# Mutating a minibinder against holo-[acyl-carrier-protein] synthase

An arginine on a helix marked this site on holo-[acyl-carrier-protein] synthase from Pseudomonadota, offering both a charged tip for salt bridges and a long stem for packing. Facing it was a minibinder of 72 residues.

Target sequence: MAIIGIGTDIVEIKRVERSYKQFGVKFAERILSERELQTKNFATHPVHYLAKRFAAKEAIMKALGTGLAKGVRFADFSVLNDENGRPYVEVSGVAAELLNNNNINQLHISISDEKNQAIAFSIAES

Starting binder sequence: QKVTEKDLKVLGEYIEDFNNEPTQRTLDLLGNAVGVVPISRARFEALTREHVTDPAKIKTIMDMYDKVKAEQ

This is the structural model for those sequences.
Amino acid sequence: MAIIGIGTDIVEIKRVERSYKQFGVKFAERILSERELQTKNFATHPVHYLAKRFAAKEAIMKALGTGLAKGVRFADFSVLNDENGRPYVEVSGVAAELLNNNNINQLHISISDEKNQAIAFSIAES
Amino acid sequence: QKVTEKDLKVLGEYIEDFNNEPTQRTLDLLGNAVGVVPISRARFEALTREHVTDPAKIKTIMDMYDKVKAEQ
């Protein structure tokens, strides 16, 4: 087991809100998987949910590195919550095949937000 | 599909964000917006050149546009 990479990202919630107000769910579909679109958290707090998932997926992309990140889309990742409320990552589609072929067996994720910003941290492990 | 003035304003704001803070984050926010606006390449390039003079940034933005539209 080895750490392949780490990544962090921070995003201003107002930047995400700008697009969500203008483009609605079509913008959300660029960031979220179908699993994430179906969550109660998205339904009740869409802008903060989107900002947190955008930051999380940026952090994941940084943890994967520029080579692997070119082959994946945001919607290929689902950042969900377990029974204790902890975020975890599911990978699907092309991204799942790419990560498997490169022996990336686990993505860790941590997410936080405040009034104005969302931040995330990710670790990719073999 | 019709591109509204509000659509162009939002795109322009993201282009300015990338111009002032040229990071993957600001490029990805712009790309996600480009993915939902049916703007032609010629029109998007003109809008980009209204906000950006650096040839390297323009190339990065236009490469992103081409990637986003090819995925659709």
């Amino acid at each position: 087991m080895a750490i392949i990479g780490i990544g962090t990202d921070i995003v201003e919630i107002k930047r995400v809100e700008r697009s969500y107000k203008q483009f609605g769910v079509k913008f959300a579909e660029r960031i979220l998987s179908e699993r994430e679109l179906q969550t109660k958290n998205f339904a009740t707090h869409p802008v903060h949910y989107l900002a947190k998932r955008f930051a999380a997926k940026e952090a994941i992309m940084k943890a994967l590195g520029t080579g692997l990140a070119k082959g994946v889309r945001f919607a290929d990742f689902s950042v969900l919550n377990d029974e204790n409320g902890r975020p975890y990552v599911e990978v699907s589609g092309v991204a799942a095949e790419l990560l498997n072929n490169n022996n990336i067996n686990q993505l860790h994720i941590s997410i936080s937000d405040e009034k104005n910003q969302a931040i995330a941290f990710s670790i990719a492990e073999s | 599909q019709k591109v509204t003035e509000k659509d162009l304003k939002v795109l322009g704001e993201y282009i300015e964000d990338f111009n002032n803070e040229p990071t993957q984050r600001t490029l990805d926010l712009l790309g996600n917006a480009v993915g939902v606006v049916p703007i032609s390449r010629a029109r998007f390039e003109a809008l980009t050149r209204e906000h950006v003079t650096d040839p390297a940034k323009i190339k990065t933005i236009m490469d992103m546009y081409d990637k986003v539209k090819a995925e659709q």

That arginine, the target's Arg15, paired with binder Asp17 and Glu21. The binder's first helix also ran past target Arg18, Gln22 and Phe23, while its second lay across target Phe27, Arg30 and Phe54.

All structures and outcomes here came from computational prediction, and none from an experiment. Each design was made from, and compared with, the best one so far, called the template. Mutations always refer to the binder.

1. Asn32Tyr with Ala33Ile ranked far worse than the starting template. On the second helix, Asn32 had rested against target Phe27 and Arg30, and Ala33 had grazed target Ser19, Phe23 and Phe27. The mutant could not be placed reliably. Larger side chains may have crowded this face, though neither mutation was tested alone.

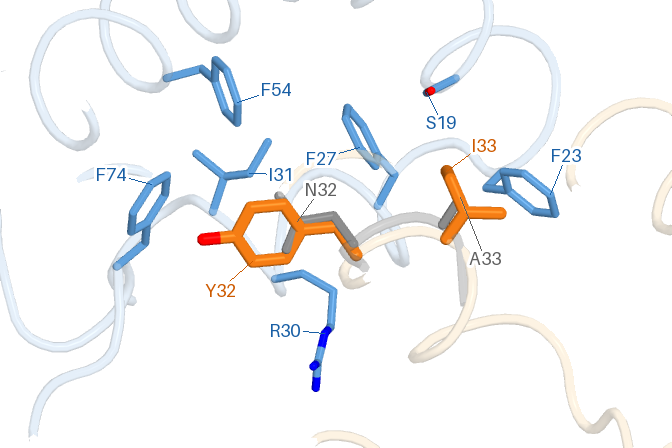
Asn32Tyr and Ala33Ile near target Phe23, Phe27 and Arg30, with old side chains gray, new ones orange and target residues blue. These views use one predicted model apiece and draw its polar contacts as dashes; the text goes by what most predictions agree on, which may be fewer bonds.

2. Lys6Gln and Leu29Ile weakened the modelled interaction. Gln6, on the first helix, settled against target Gln22, and Ile29, on the second, kept leucine's contacts with target Arg15 and Phe54. However, binder Val10 and Glu13 stopped packing against target Arg18. Isoleucine branches close to the backbone and may have altered how the helices sat.

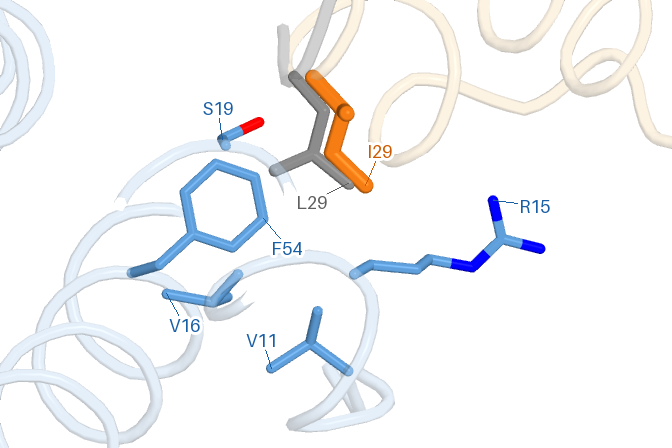
Leu29Ile beside target Arg15, Val16 and Phe54.

3. Ala33Ser plus Glu71Asp came out far behind in the prediction. Ala33 had lain at the edge of target Phe23 and Phe27, and Glu71, on the fourth helix, had only brushed target Arg30. No dependable complex emerged. A hydroxyl may suit those aromatic surroundings poorly, but such light contacts explained little.

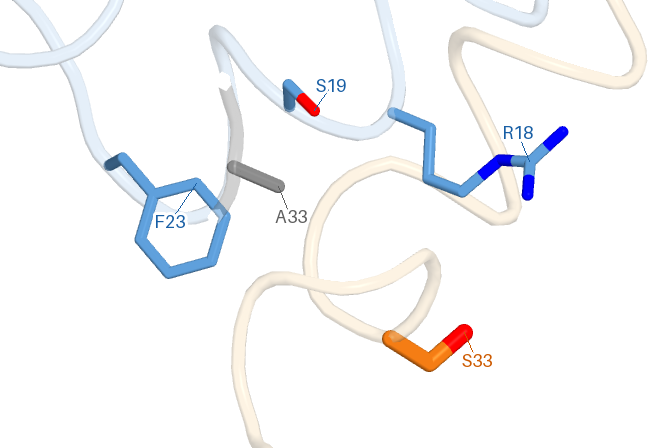
Ala33Ser laid onto the template's pose, near target Arg18, Ser19 and Phe23.

4. Arg25Ser, Glu50Lys and Ile58Val ranked far better, and this design became the template. Arg25, on the second helix, had formed a salt bridge with target Asp9 but sat near the positive charges of target Arg15 and Lys62. Ser25 hydrogen-bonded to Asp9 and gave up packing against target Val11 and Phe54. Relief of repulsion was a plausible cause, although Lys50 and Val58, which made no lasting target contact, could have contributed.

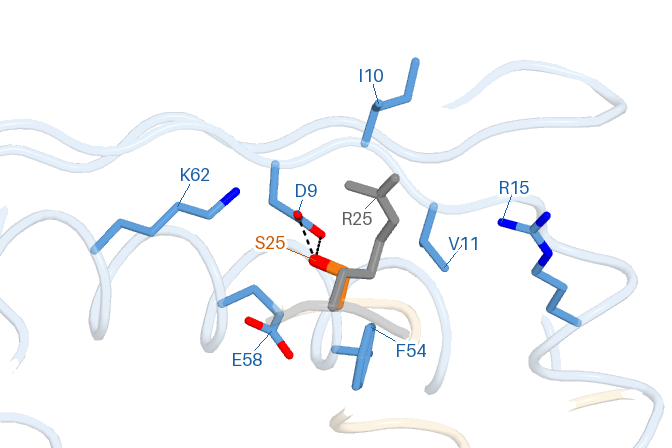
Arg25Ser among target Asp9, Val11, Arg15, Phe54 and Lys62.

5. Asp7Asn and Leu29Trp were predicted to impair binding severely. Asn7 preserved the first helix's hydrogen bond to target Gln22. Trp29 reached beyond leucine's partners to target Val16 and Phe27, yet binder Val10 and Glu13 lost their packing with target Arg18. The large ring may have gained its contacts at the first helix's expense.

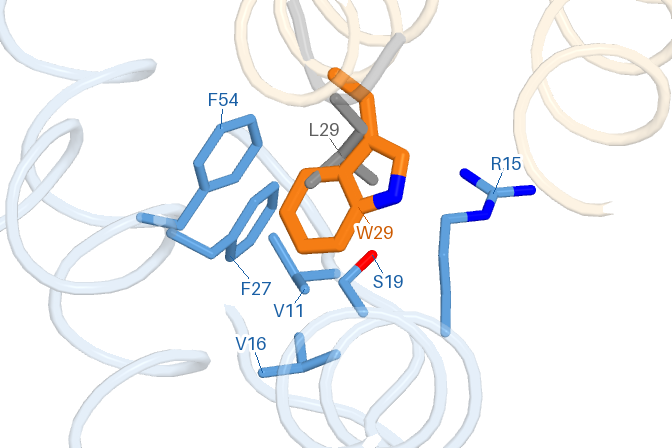
Leu29Trp against target Arg15, Val16, Phe27 and Phe54.

6. With Asp17Gln and Asp28Lys, the design ranked far worse. Asp17, on the first helix, had formed salt bridges with target Arg15 and Arg18, which neutral glutamine cannot do. Asp28, on the second, had touched target Phe54 and Glu58. Lysine might have complemented that glutamate, but the model found no trustworthy arrangement in which to check.

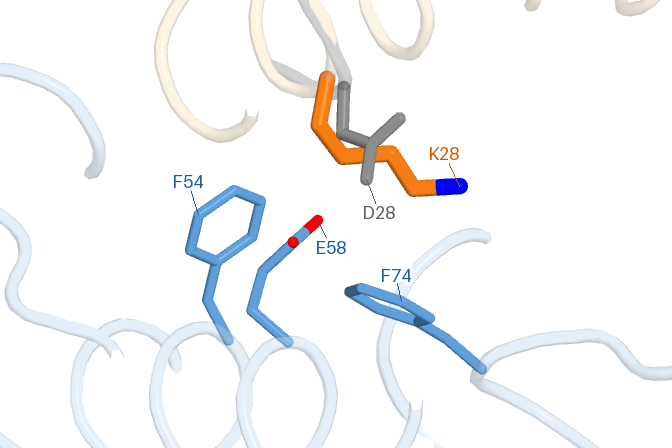
Asp28Lys near target Phe54, Glu58 and Phe74.

7. Asn32His, Val36Ala and Ala46Lys were expected to reduce affinity greatly. Asn32 had hydrogen-bonded to target Arg30, and Val36 had nestled against target Phe23, Lys26 and Arg30, while Ala46 lay off the interface. The new placement was uncertain, so lost hydrophobic bulk at position 36 was only one possible cause.

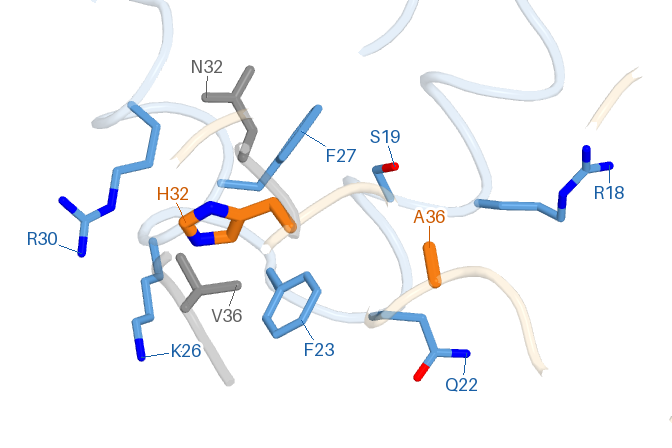
Asn32His and Val36Ala with target Phe23, Lys26, Phe27 and Arg30.

8. Ser25Thr with Leu29Pro fell far behind in the prediction. Ser25's hydrogen bond to target Asp9 and Leu29's packing against target Arg15 and Phe54 gave way to an unreliable model. Proline lacks the backbone hydrogen that a helix needs, so it probably disturbed the second helix, obscuring any effect of threonine.

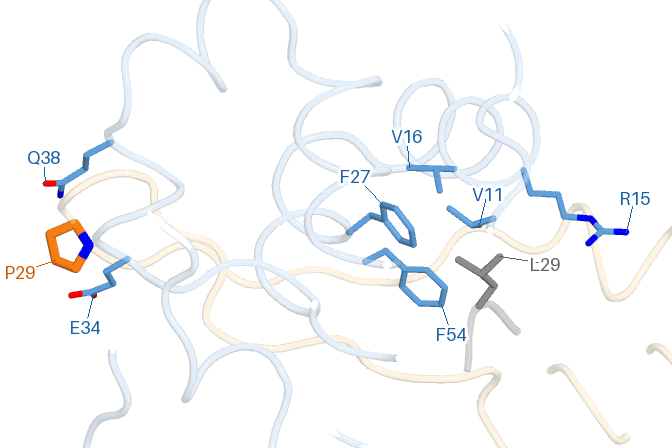
Leu29Pro laid onto the template's pose, beside target Arg15, Val16 and Phe54.

9. Val10Tyr and Tyr14Asn made the modelled interaction much weaker. Val10 had fitted among target Arg18, Gln22 and Phe23, whereas Tyr10 leaned on target Ser19. Asn14 kept none of tyrosine's contacts with target Arg15, Arg18 and Ser19. The binder shifted, breaking salt bridges from its Glu13 and Asp17, which suggested that this stretch helped position the first helix.

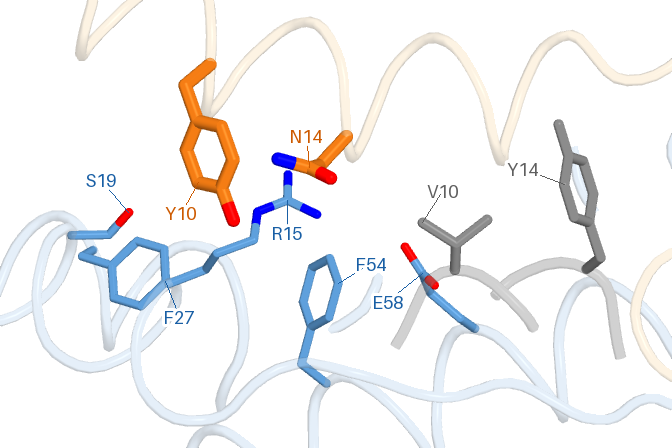
Val10Tyr and Tyr14Asn near target Arg15 and Ser19, with the old binder laid onto the new pose.

10. Val10Gln, Ser25Phe and Leu29Ile together ranked far worse. Gln10 lost contact with target Arg18, Phe25 traded the hydrogen bond to target Asp9 for packing against target Val11, Arg15 and Phe54, and Ile29 touched target Phe27 in place of Arg15. Binder Glu13 also lost its salt bridge. The added nonpolar contact apparently could not repay these losses.

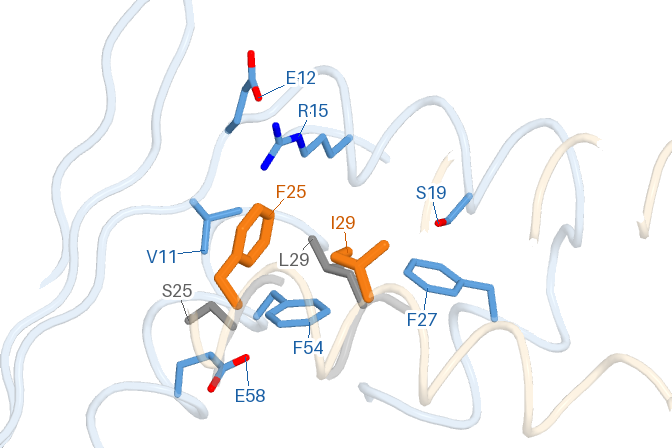
Ser25Phe and Leu29Ile among target Val11, Arg15, Phe27 and Phe54.

11. Asp17Ala plus Asn32His was predicted to impair binding. Ala17 surrendered the salt bridges to target Arg15 and Arg18. His32 spread onto target Ile31, Phe54 and Phe74 but lacked asparagine's hydrogen bonding to target Arg30. Either polar loss could have outweighed the broader packing.

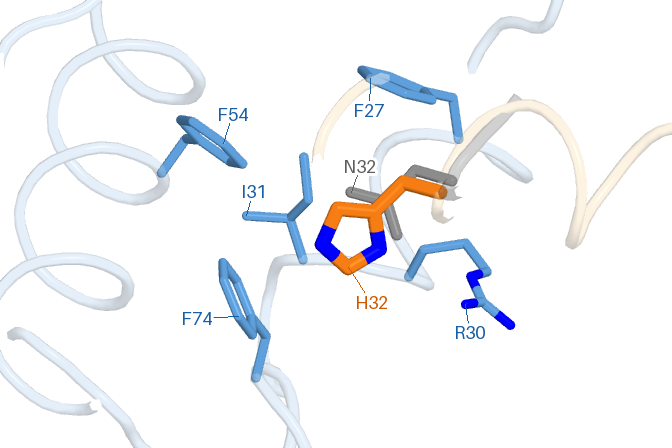
Asn32His with target Phe27, Arg30, Ile31, Phe54 and Phe74.

12. Asp7Lys and Glu13Asp came out behind the template. Lys7 lay against target Phe23 instead of hydrogen-bonding to target Gln22. Asp13 still touched target Arg18 but formed no salt bridge, probably because aspartate carries the same charge as glutamate on a shorter arm.

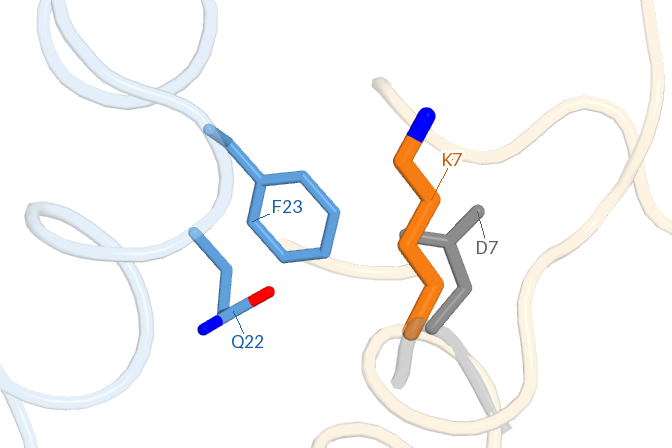
Asp7Lys beside target Gln22 and Phe23.

13. Lys6Leu, Asp17Tyr and Gly35Asp sharply reduced the expected affinity. Leu6 gained packing with target Gln22, and Asp35 formed a salt bridge with target Arg30, but binder Asn32 lost its hydrogen bonding to that arginine. Tyr17 touched target Arg15 without the former salt bridges to Arg15 and Arg18, again suggesting that the acid mattered.

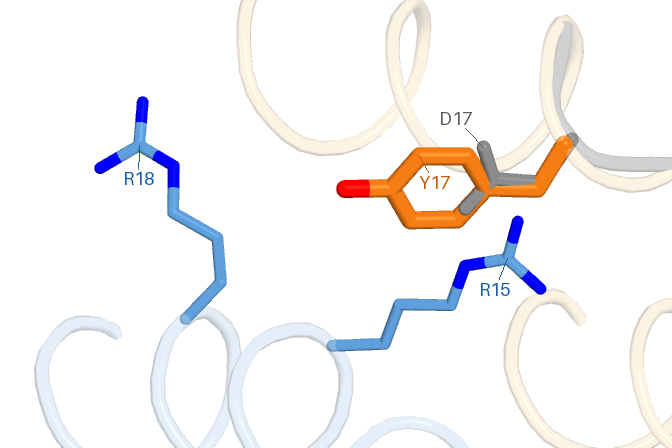
Asp17Tyr facing target Arg15 and Arg18.

14. The modelled interaction became much weaker with Val10Ala, Leu29Phe and Asn32Asp. Ala10 retained only target Gln22, Phe29 added target Val11, Val16 and Phe27, and Asp32 formed a salt bridge with target Arg30 in place of asparagine's hydrogen bonding. Binder Glu13 and Tyr14 lost packing. As with tryptophan, a ring at position 29 accompanied losses along the first helix, though the smaller Ala10 could also have been responsible.

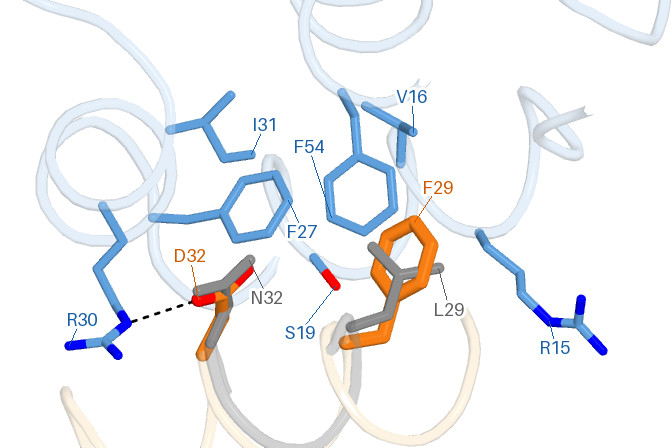
Leu29Phe and Asn32Asp near target Val16, Phe27, Arg30 and Phe54.

15. Leu29Arg with Gly31Asn ranked far worse. Leu29 had lain against target Arg15 and Phe54, while Gly31 had scarcely reached target Arg30. The prediction settled on no convincing complex, perhaps because a positive charge now occupied a largely nonpolar spot beside a target arginine.

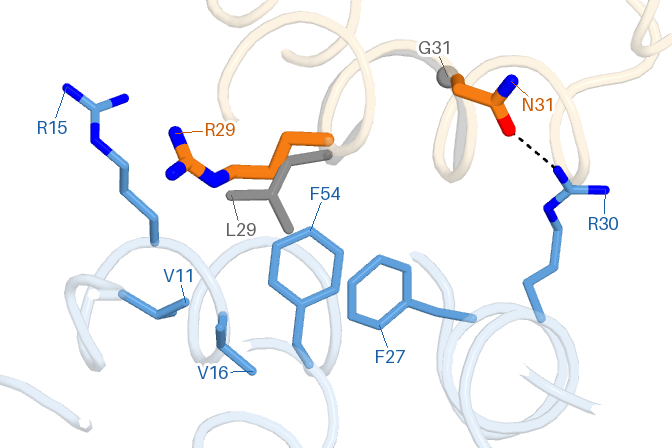
Leu29Arg and Gly31Asn with target Arg15, Arg30 and Phe54.

16. Tyr14Ala and Val68Tyr were predicted to improve binding, and both entered the template. Ala14 gave up hydrogen bonds to target Arg15 and Ser19, and Tyr68, on the fourth helix, only skimmed target Arg30 and Phe74. Elsewhere, binder Asp7 gained target Phe23, binder Asp28 gained target Phe74, and binder Leu29 moved from target Arg15 to Val16. Removing the ring at position 14 may have let the helices settle differently, but neither mutation could be credited alone.

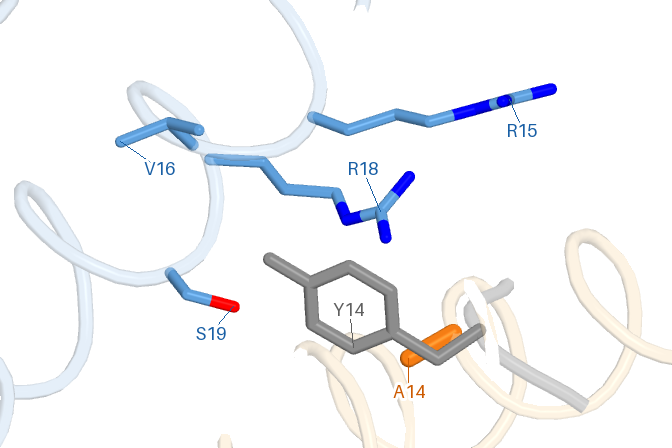
Tyr14Ala beside target Arg15, Val16, Arg18 and Ser19.

17. Ala14Pro, Gln24Gly and Tyr68Val came out far behind the new template. The replaced residues had made only glancing contacts, including Gln24 with target Glu58, yet the mutant had no reliable placement. Proline and glycine both tend to destabilize helices, so damage to the fold seemed likelier than lost contacts.

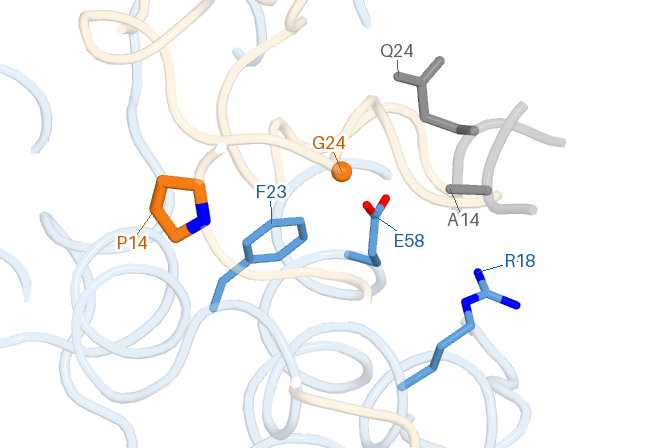
Gln24Gly and Ala14Pro laid onto the template's pose, with target Arg18, Phe23 and Glu58.

18. Asp28Leu, Leu29Ile and Glu71Ala ranked worse. Leu28 removed a like charge near target Glu58 but lost target Phe74, Ile29 lost target Val16, and Ala71 dropped the salt bridge that Glu71 made with target Arg30 in this template. New packing by binder Thr26 and Tyr68 apparently did not compensate.

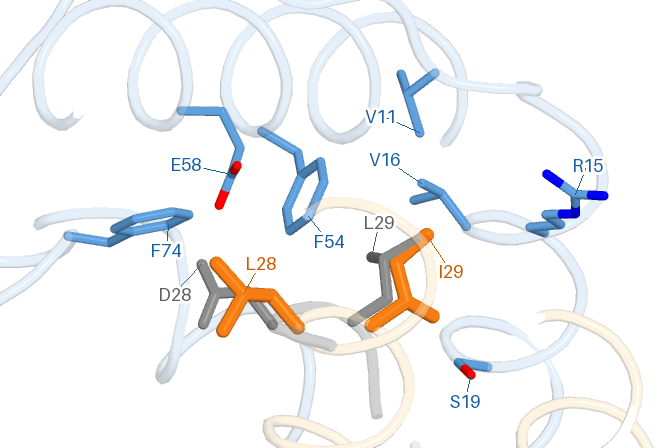
Leu29Ile and Asp28Leu near target Val16, Phe54, Glu58 and Phe74.

The best design overall was design 16, which carried Tyr14Ala, Arg25Ser, Glu50Lys, Ile58Val and Val68Tyr. It ranked far better than the start, and its interface was predicted with confidence.

Final binder sequence: QKVTEKDLKVLGEAIEDFNNEPTQSTLDLLGNAVGVVPISRARFEALTRKHVTDPAKVKTIMDMYDKYKAEQ

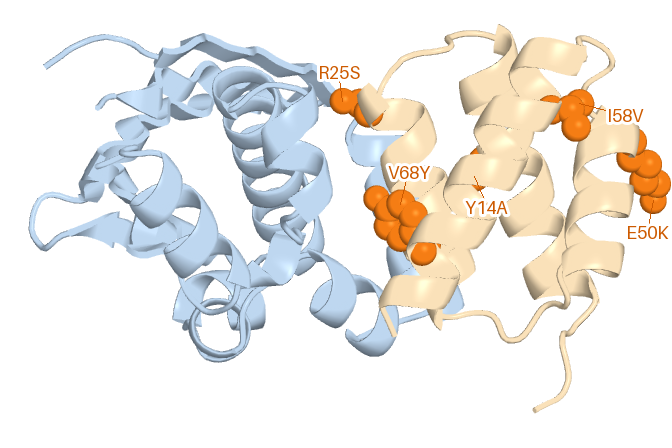
The whole final complex, with the target pale blue, the binder pale orange and side chains that differ from the start as orange spheres.

Because every design combined mutations, the preferences of single positions remained inferences. The predictions favored acidic side chains facing target Arg15 and Arg18, supplied by binder Glu13, Asp17 and Glu21, with binder Glu71 pairing with target Arg30. They also favored modest nonpolar side chains: binder Val10, Ala33, Val36 and Val37 around target Phe23, and binder Leu29 against target Val16 and Phe54. Compact polar residues completed the interface, with binder Asp7 at target Gln22, binder Ser25 at target Asp9, binder Asp28 at target Phe54 and Phe74, and binder Asn32 at target Phe27 and Arg30. Alanine sufficed at binder position 14.

The predictions disfavored designs that removed the acid at binder position 17, shortened it at 13, placed arginine or a ring at 25, replaced Val10, Leu29 or Asn32, or put proline into an interface helix. Bulkier side chains often touched more of the target, but the modelled advantage lay with compact ones and intact salt bridges to its arginines.